Mutational analysis of an antibody Fv against a DUF47 family protein

The antibody Fv covers a helical surface of the DUF47 family protein from Ignisphaera aggregans, where aromatic and aliphatic side chains lie among charged, mostly acidic, residues. All structures and binding changes described here come from a computational model that assesses predicted interfaces, and none is measured.

Target sequence: MNRTNIVQMLEDTVYKHSRYVERCKIALKRVSQGKKLDKLNEGLSNLAKLSKRLEEILRFISDSLSSKNLSIEEIESIATITFYIYEVSVEEERVIWLKYAKEFSNEQQIEDVNAHLMRLEHLKNVAKEVLDNVEKCSTFLFR

Starting design: VH: EVQLVESGGGLVQPGGSLRLSCAASGFTFRLDAMHWVRQAPGKGLEWVASIFLNIGSTYYADSVKGRFTISADTSKNTAYLQMNSLRAEDTAVYYCARSKLILYFDYWGQGTLVTVSS VL: DIQMTQSPSSLSASVGDRVTITCRASQSIYFFLAWYQQKPGKAPKLLIYSASSLQSGVPSRFSGSRSGTDFTLTISSLQPEDFATYYCQQNRYRSYTFGQGTKVEIK

This is the structural model for those sequences.
Amino acid sequence: MNRTNIVQMLEDTVYKHSRYVERCKIALKRVSQGKKLDKLNEGLSNLAKLSKRLEEILRFISDSLSSKNLSIEEIESIATITFYIYEVSVEEERVIWLKYAKEFSNEQQIEDVNAHLMRLEHLKNVAKEVLDNVEKCSTFLFR
Amino acid sequence: EVQLVESGGGLVQPGGSLRLSCAASGFTFRLDAMHWVRQAPGKGLEWVASIFLNIGSTYYADSVKGRFTISADTSKNTAYLQMNSLRAEDTAVYYCARSKLILYFDYWGQGTLVTVSS
Amino acid sequence: DIQMTQSPSSLSASVGDRVTITCRASQSIYFFLAWYQQKPGKAPKLLIYSASSLQSGVPSRFSGSRSGTDFTLTISSLQPEDFATYYCQQNRYRSYTFGQGTKVEIK
């Protein structure tokens, strides 16, 4: 395992996710003004794919933390990026799905939104687990 | 070299408006955030507002919600603070600061003085 | 709402003294705490991030530590240039609360 690669992969994925958060905000505004739906659906698909990938990377990181193969610098970077996911990325995507549900109220779309909200709770829980594991290694981090 | 330069401070009457700018150089905005922190004469530091660049999400202290607006133009590497309905208690030196991600403020500008007085 | 209680509010010390400043968070902030130094007429300067990590260019006589929600900034041997006001700041929550400051004065 390349430890530098995992930190870079996590940061790059968070950045891409943030780009789709912005794109979906714009697309939702255009849909509410009567513009085409296709850019919104494409944006939402990519946003969900990226947040699923964030969860996968964080689960791998959680396992890697227990092995102590990571440097103090890498662990600090992981904690910082994971905190951003926990506080910003999850909430921003949740707001997008909730706004999408307000624009479209058919039962299938509402069920799809609920599935995505549950998936986001899983992502938030994994991020919290990573943060808690880093906190338990506090003496390690402070040296 | 990272540099932050504030501008736009000055004297303004209560109820007035003022727009502060913070020009940044020496880094490329990616997952950075920009912040405004103020310090009233002889007092401590008070966080005012933050903008999480790239996403555009904004956060405000309760004392300024509804009156101040933070914004950014990433193509110009510049953050702004629009201050409306100014009050005497808004008198302070206003610092801009940068954080990589949303945690600690590793770079600060020199500050710009805002005085709200009749 | 999170409160950062910093103590003491001021202290007097001589060059060479060991100085300890404490900051208590009203709830868990993990290690997301920073220490800043501010000299009169100047902007704050980051000293310590992530509770104990020393910022580049900061002398090794500065150190930070954590025990639960209690955080400590220590200057092992005070120098003339260290007379300043010190602030802690939590960055766990998006409100970015500062402590009220500790003024370190020459005795």

The prefixes H: and L: mark the binder's heavy and light chains, and unprefixed residues belong to the target. Numbering is sequential along each chain. Each design is made from, and compared with, the working design, which is the best so far and initially the starting Fv.

1. The first design carries H:L31F/H:N54Y. In CDR-H1, H:L31 rests against V14, Y15 and Y84, while H:N54 in CDR-H2 touches Y15 and hydrogen-bonds to S18. Predicted binding is much weaker, and the complex cannot be modelled reliably. The two rings may crowd the surface around Y15, although their effects cannot be separated.

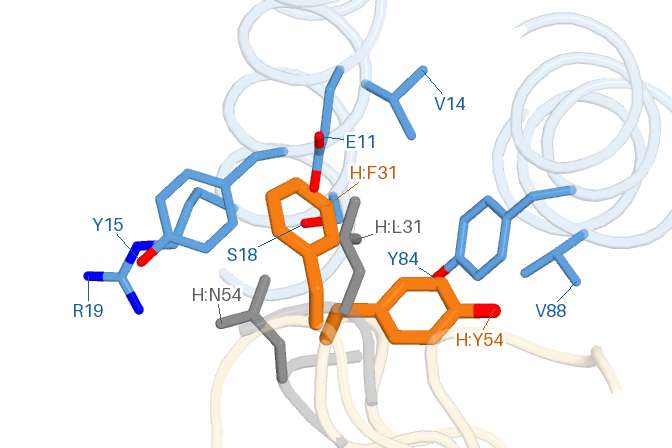
H:L31F/H:N54Y laid onto the earlier pose near V14, Y15, S18 and Y84, with old side chains in gray, new ones in orange and target residues in blue. The close-ups each come from a single predicted structure, whose polar contacts are dashed; a bond that most other predictions lack is treated as absent in the text.

2. H:I102V/L:S50A alters a CDR-H3 isoleucine lying against F83 and Y84 and a CDR-L2 serine hydrogen-bonded to E76. The modelled interaction gets weaker. Valine still reaches both rings, and alanine touches E76 without bonding to it. The cost could come from the missing hydroxyl, the smaller hydrophobic side chain, or both.

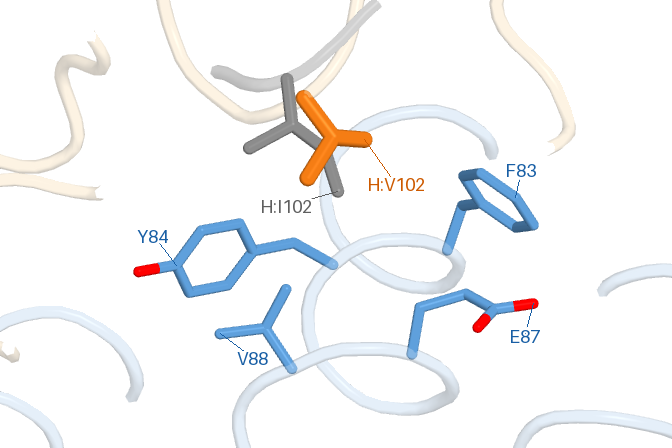
H:I102V beside F83, Y84, E87 and V88.

3. H:L101V shortens the CDR-H3 residue that contacts T80, I81 and Y84. This sharply reduces predicted binding and leaves no dependable pose. Valine, which branches close to the backbone, probably lacks the reach to cover this patch.

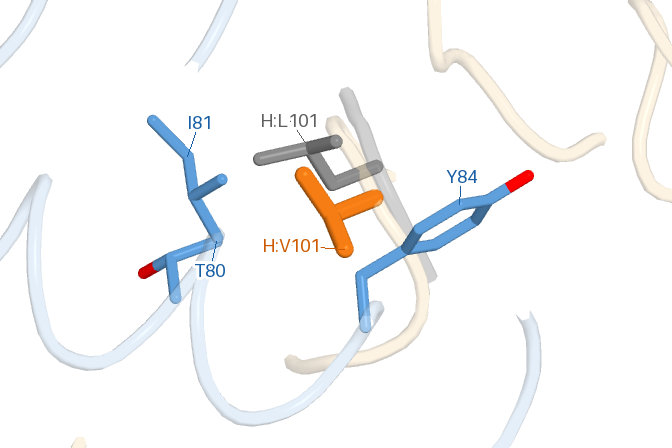
H:L101V with T80, I81 and Y84.

4. In CDR-L1, L:Y30N replaces a tyrosine that hydrogen-bonds to D132 and leans on E135. The modelled interaction becomes far weaker, and the placement of the Fv is uncertain. Asparagine can form hydrogen bonds, but may be too short to reproduce these contacts.

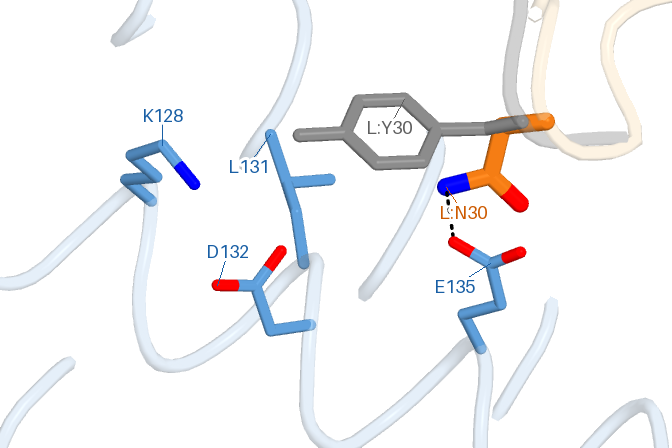
L:Y30N near K128, L131, D132 and E135.

5. H:N54D/L:R94Y changes the asparagine that meets Y15 and S18, along with a CDR-L3 arginine salt-bridged to E87. Predicted binding is reduced. H:D54 hydrogen-bonds to Y15 instead of S18, and L:Y94 finds no steady partner. New contacts appear elsewhere, including hydrogen bonds to E22 and E92, but H:L31 loses V14 and Y84, and H:F52 loses V88. The lost packing and salt bridge plausibly outweigh the gains.

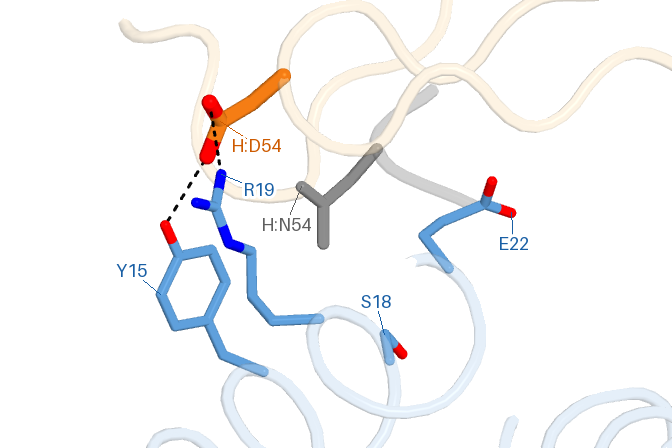
H:N54D among Y15, S18, R19 and E22.

6. H:L101D/L:Y30D puts aspartate in place of both the leucine on T80, I81 and Y84 and the tyrosine on D132 and E135. Predicted binding falls steeply, and no trustworthy pose emerges. Either mutation could be responsible, since one brings charge to a largely nonpolar patch and the other sets an acid beside two others.

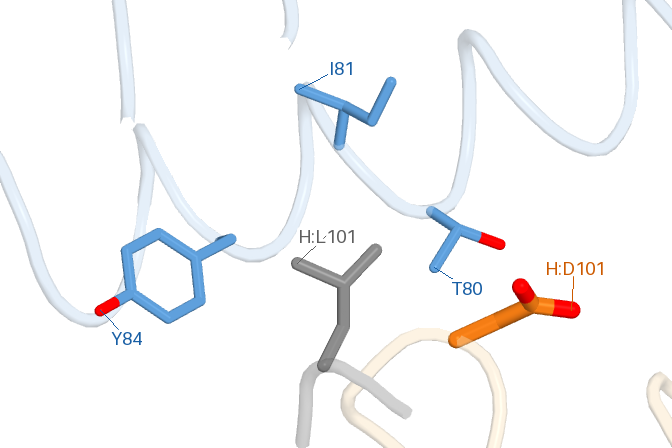
H:L101D laid onto the earlier pose, with T80, I81 and Y84.

7. H:R30M/L:Y30R replaces the CDR-H1 arginine that pairs with D12 and touches Y15, as well as the tyrosine bonded to D132. The result is a much weaker modelled interaction, without a well-defined pose. Methionine cannot keep the D12 salt bridge and arginine may fit poorly in the light-chain loop, but neither effect is isolated.

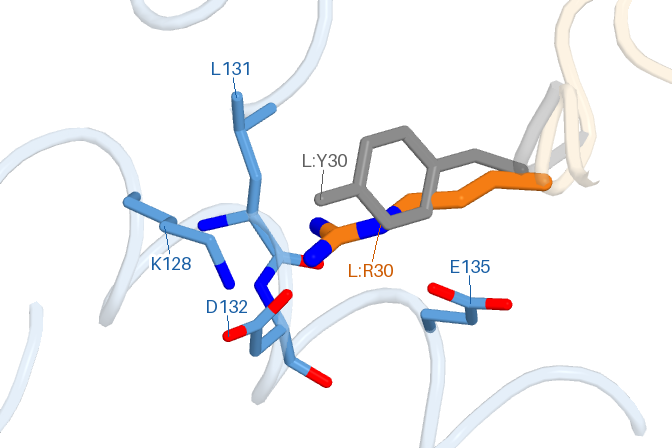
L:Y30R superimposed on the earlier pose near K128, D132 and E135.

8. L:Y30K places a lysine where the tyrosine meets D132 and E135. Predicted binding is greatly reduced, and the structure is too uncertain to assign contacts. A positive charge alone apparently cannot replace the tyrosine, even beside two acids; lysine's flexibility or the nearby K128 may count against it.

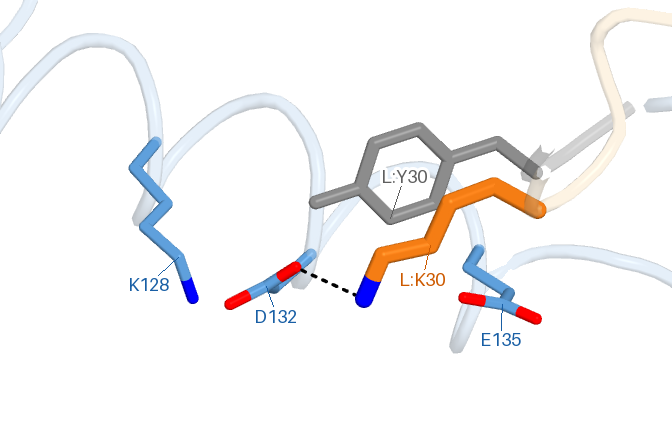
L:Y30K with K128, D132 and E135.

9. L:Y30F removes only the hydroxyl that bonds to D132, keeping the ring that lies on E135. The modelled interaction gets weaker. Phenylalanine retains E135 but loses D132. Its neighbours L:F31 and L:F32 gain packing around E76, A79 and T80, while H:L101 loses I81 and H:L103 loses F83. The hydroxyl thus seems useful, and the milder loss than with asparagine or lysine suggests that the ring also contributes.

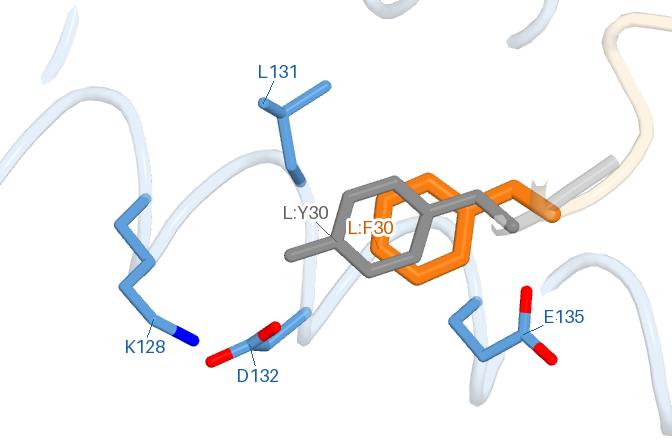
L:Y30F beside L131, D132 and E135.

10. L:S53R/L:R94D mutates a CDR-L2 serine that only grazes E76 and the arginine paired with E87. Predicted binding is far weaker, with no reliable arrangement of the complex. Turning the attraction to E87 into repulsion is a likely cause, although the bulk of L:R53 may also matter.

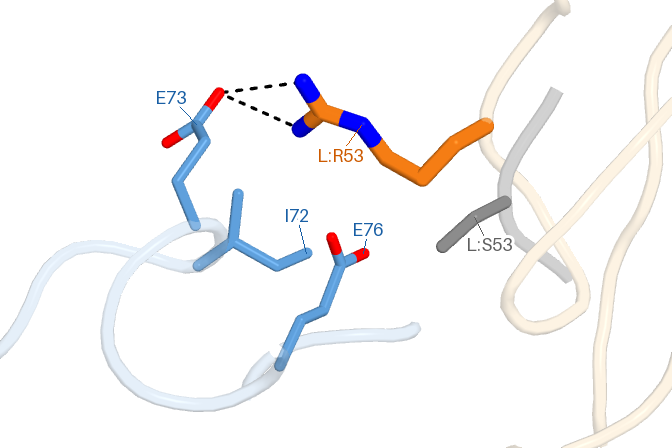
L:S53R near I72, E73 and E76.

11. H:N54S/L:S52D shortens the asparagine at Y15 and S18 and adds charge to a CDR-L2 position in marginal contact with F142. The modelled interaction weakens greatly, and the pose is unresolved. Serine may fall short of S18, or the aspartate may be unwelcome on an acidic surface. The starting Fv remains the working design.

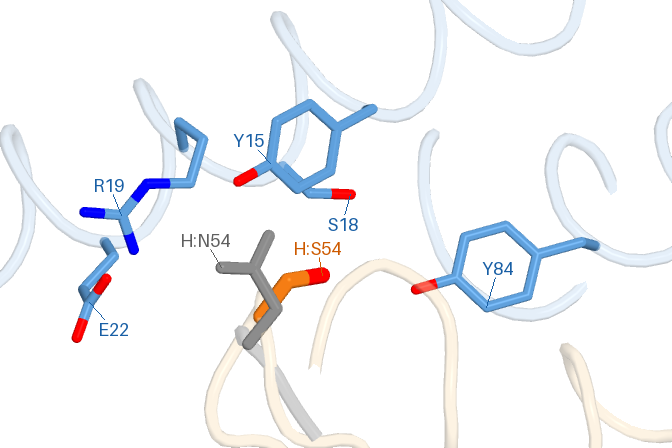
H:N54S with Y15, S18, E22 and Y84.

12. H:L101Y exchanges the leucine on T80, I81 and Y84 for a larger, aromatic residue. Predicted binding is stronger, and the mutation enters the working design. Tyrosine keeps these contacts and extends to E11, which it touches and hydrogen-bonds. In the light chain, L:Y30 gains a hydrogen bond to K128 and L:F31 reaches E135. Taken with the valine and aspartate designs, this suggests that the site favors a long, uncharged side chain with a broad packing surface.

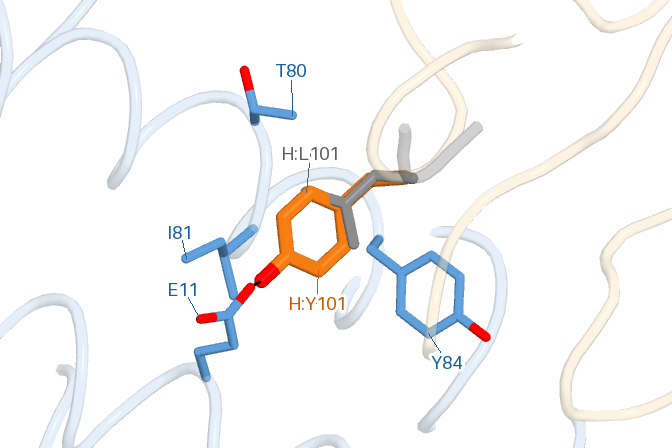
H:L101Y with E11, T80, I81 and Y84.

13. In CDR-H2, H:F52I replaces a phenylalanine resting on V88. The modelled interaction gets stronger, so this mutation is also carried forward. Isoleucine touches Y84 as well as V88, perhaps because a compact, branched side chain fits between them better than a flat ring.

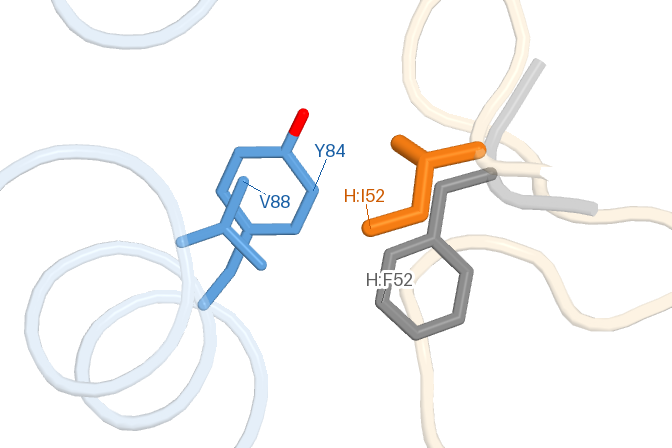
H:F52I beside Y84 and V88.

14. L:F31M changes a CDR-L1 residue that now contacts A79, V134, E135 and F140. Predicted binding is essentially unchanged, and the working design keeps phenylalanine. Methionine retains only V134, so the contacts do not explain why it is tolerated.

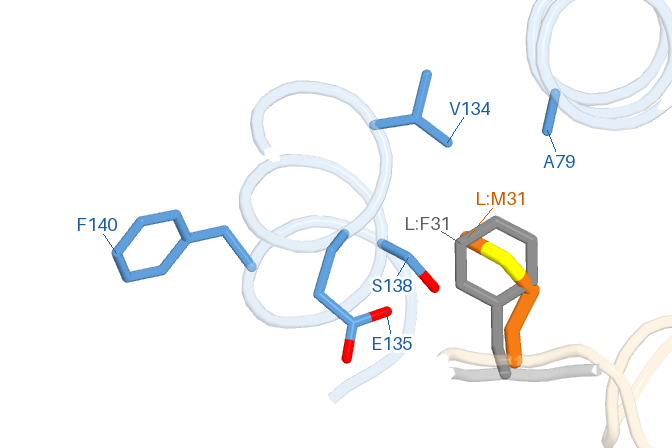
L:F31M among A79, V134, E135, S138 and F140.

15. H:I55N puts an amide in place of a CDR-H2 isoleucine that lies against S18 and E92 and bonds to K25 through its backbone. Predicted binding is weaker, and the mutation is dropped. Asparagine hydrogen-bonds to S18 and E92, but the packing and the K25 bond disappear, and E87 loses both its contact with H:I102 and its salt bridge with L:R94. The new bonds apparently do not repay these losses.

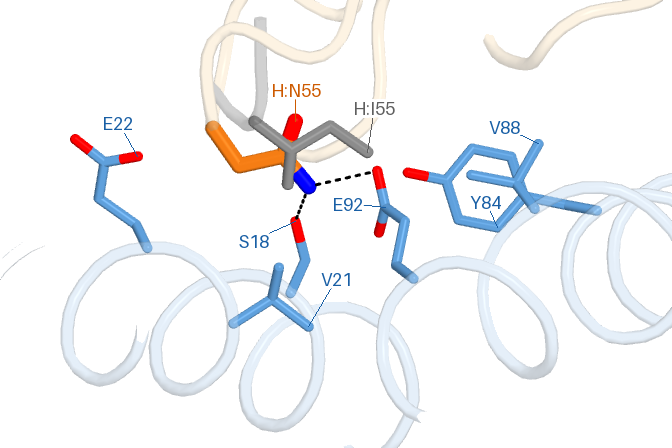
H:I55N near S18, V21, E22 and E92.

16. H:L31I/H:I55T alters the leucine on V14, Y15 and Y84 together with the isoleucine at S18, K25 and E92. Predicted binding is improved, and both mutations join the working design. H:I31 keeps the leucine's partners. H:T55 preserves the earlier contacts while adding packing against V21 and a hydrogen bond to E92. Elsewhere, H:S57 gains a bond to K25, and H:Y101 no longer rests against E11. Unlike asparagine, threonine offers a polar group while keeping isoleucine's branching, which may suit this partly polar site, though the gain cannot be assigned to either mutation alone.

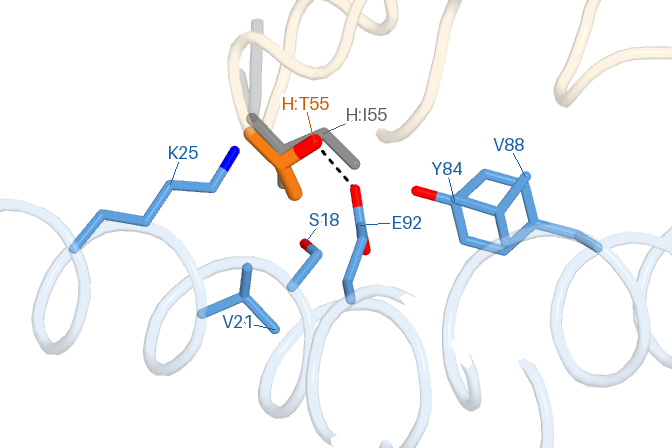
H:I55T with S18, V21, K25 and E92.

17. L:Y30R/L:F31P replaces the tyrosine now contacting L131, D132 and E135 and the phenylalanine now on A79, V134 and S138. The modelled interaction stays about as strong, and the pair is not adopted. L:R30 forms salt bridges with D132 and E135 but sits close to the like charge of K128. L:P31 touches E135, and L:R94 gains contact with F83. The salt bridges may offset the lost packing. Arginine is therefore tolerated in this setting, and the contrast with design 7 could reflect the proline, the retained H:R30 or the intervening heavy-chain mutations.

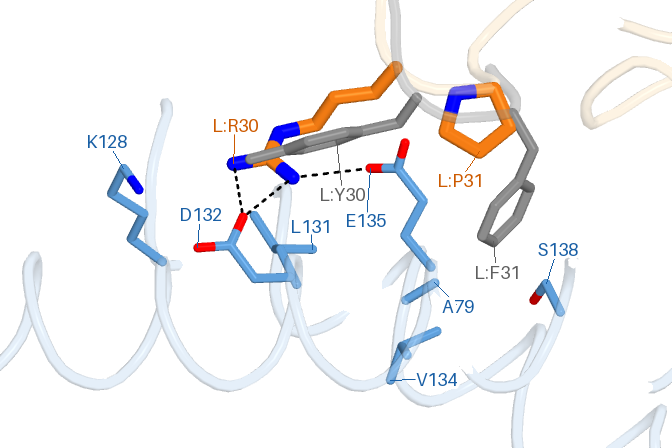
L:Y30R/L:F31P near A79, K128, D132, V134 and E135.

The best design overall is design 16, which carries H:L31I/H:F52I/H:I55T/H:L101Y and an unaltered light chain. Its predicted binding is much stronger than that of the starting Fv, and its interface is modelled with confidence.

Final design: VH: EVQLVESGGGLVQPGGSLRLSCAASGFTFRIDAMHWVRQAPGKGLEWVASIILNTGSTYYADSVKGRFTISADTSKNTAYLQMNSLRAEDTAVYYCARSKYILYFDYWGQGTLVTVSS VL: DIQMTQSPSSLSASVGDRVTITCRASQSIYFFLAWYQQKPGKAPKLLIYSASSLQSGVPSRFSGSRSGTDFTLTISSLQPEDFATYYCQQNRYRSYTFGQGTKVEIK

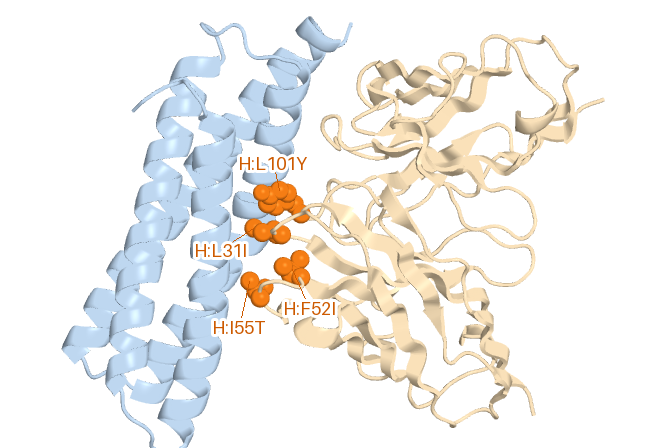
The whole final complex, with the target in pale blue, the binder in pale orange and the side chains that differ from the start as orange spheres.

The predictions favor a binder that covers the nonpolar surface around F83 and Y84 with well-fitted, uncharged side chains. H:Y101 supplies reach across T80, I81 and Y84, while H:I31, H:I52, H:I102 and H:L103 provide aliphatic packing. The preferred size depends on the site, since a ring is favored at H:101 and a smaller, branched residue at H:52. Beside S18, V21 and E92, the favored design uses H:T55 to combine packing with hydrogen bonding.

Around this core, the predictions favor keeping partners for the target's acids: H:R30 for D12, L:R94 for E87, L:Y30 for D132 and the CDR-L2 serines for E76. Only the tyrosine is tested by single mutations, so the case for the others is less direct, as it is for retaining H:N54. L:31 is more permissive and accepts methionine. The changes to avoid are a short or acidic residue at H:101, an acid facing the target's carboxylates, asparagine, lysine or phenylalanine alone at L:30, and hydrogen bonds gained at the expense of packing, as with H:I55N.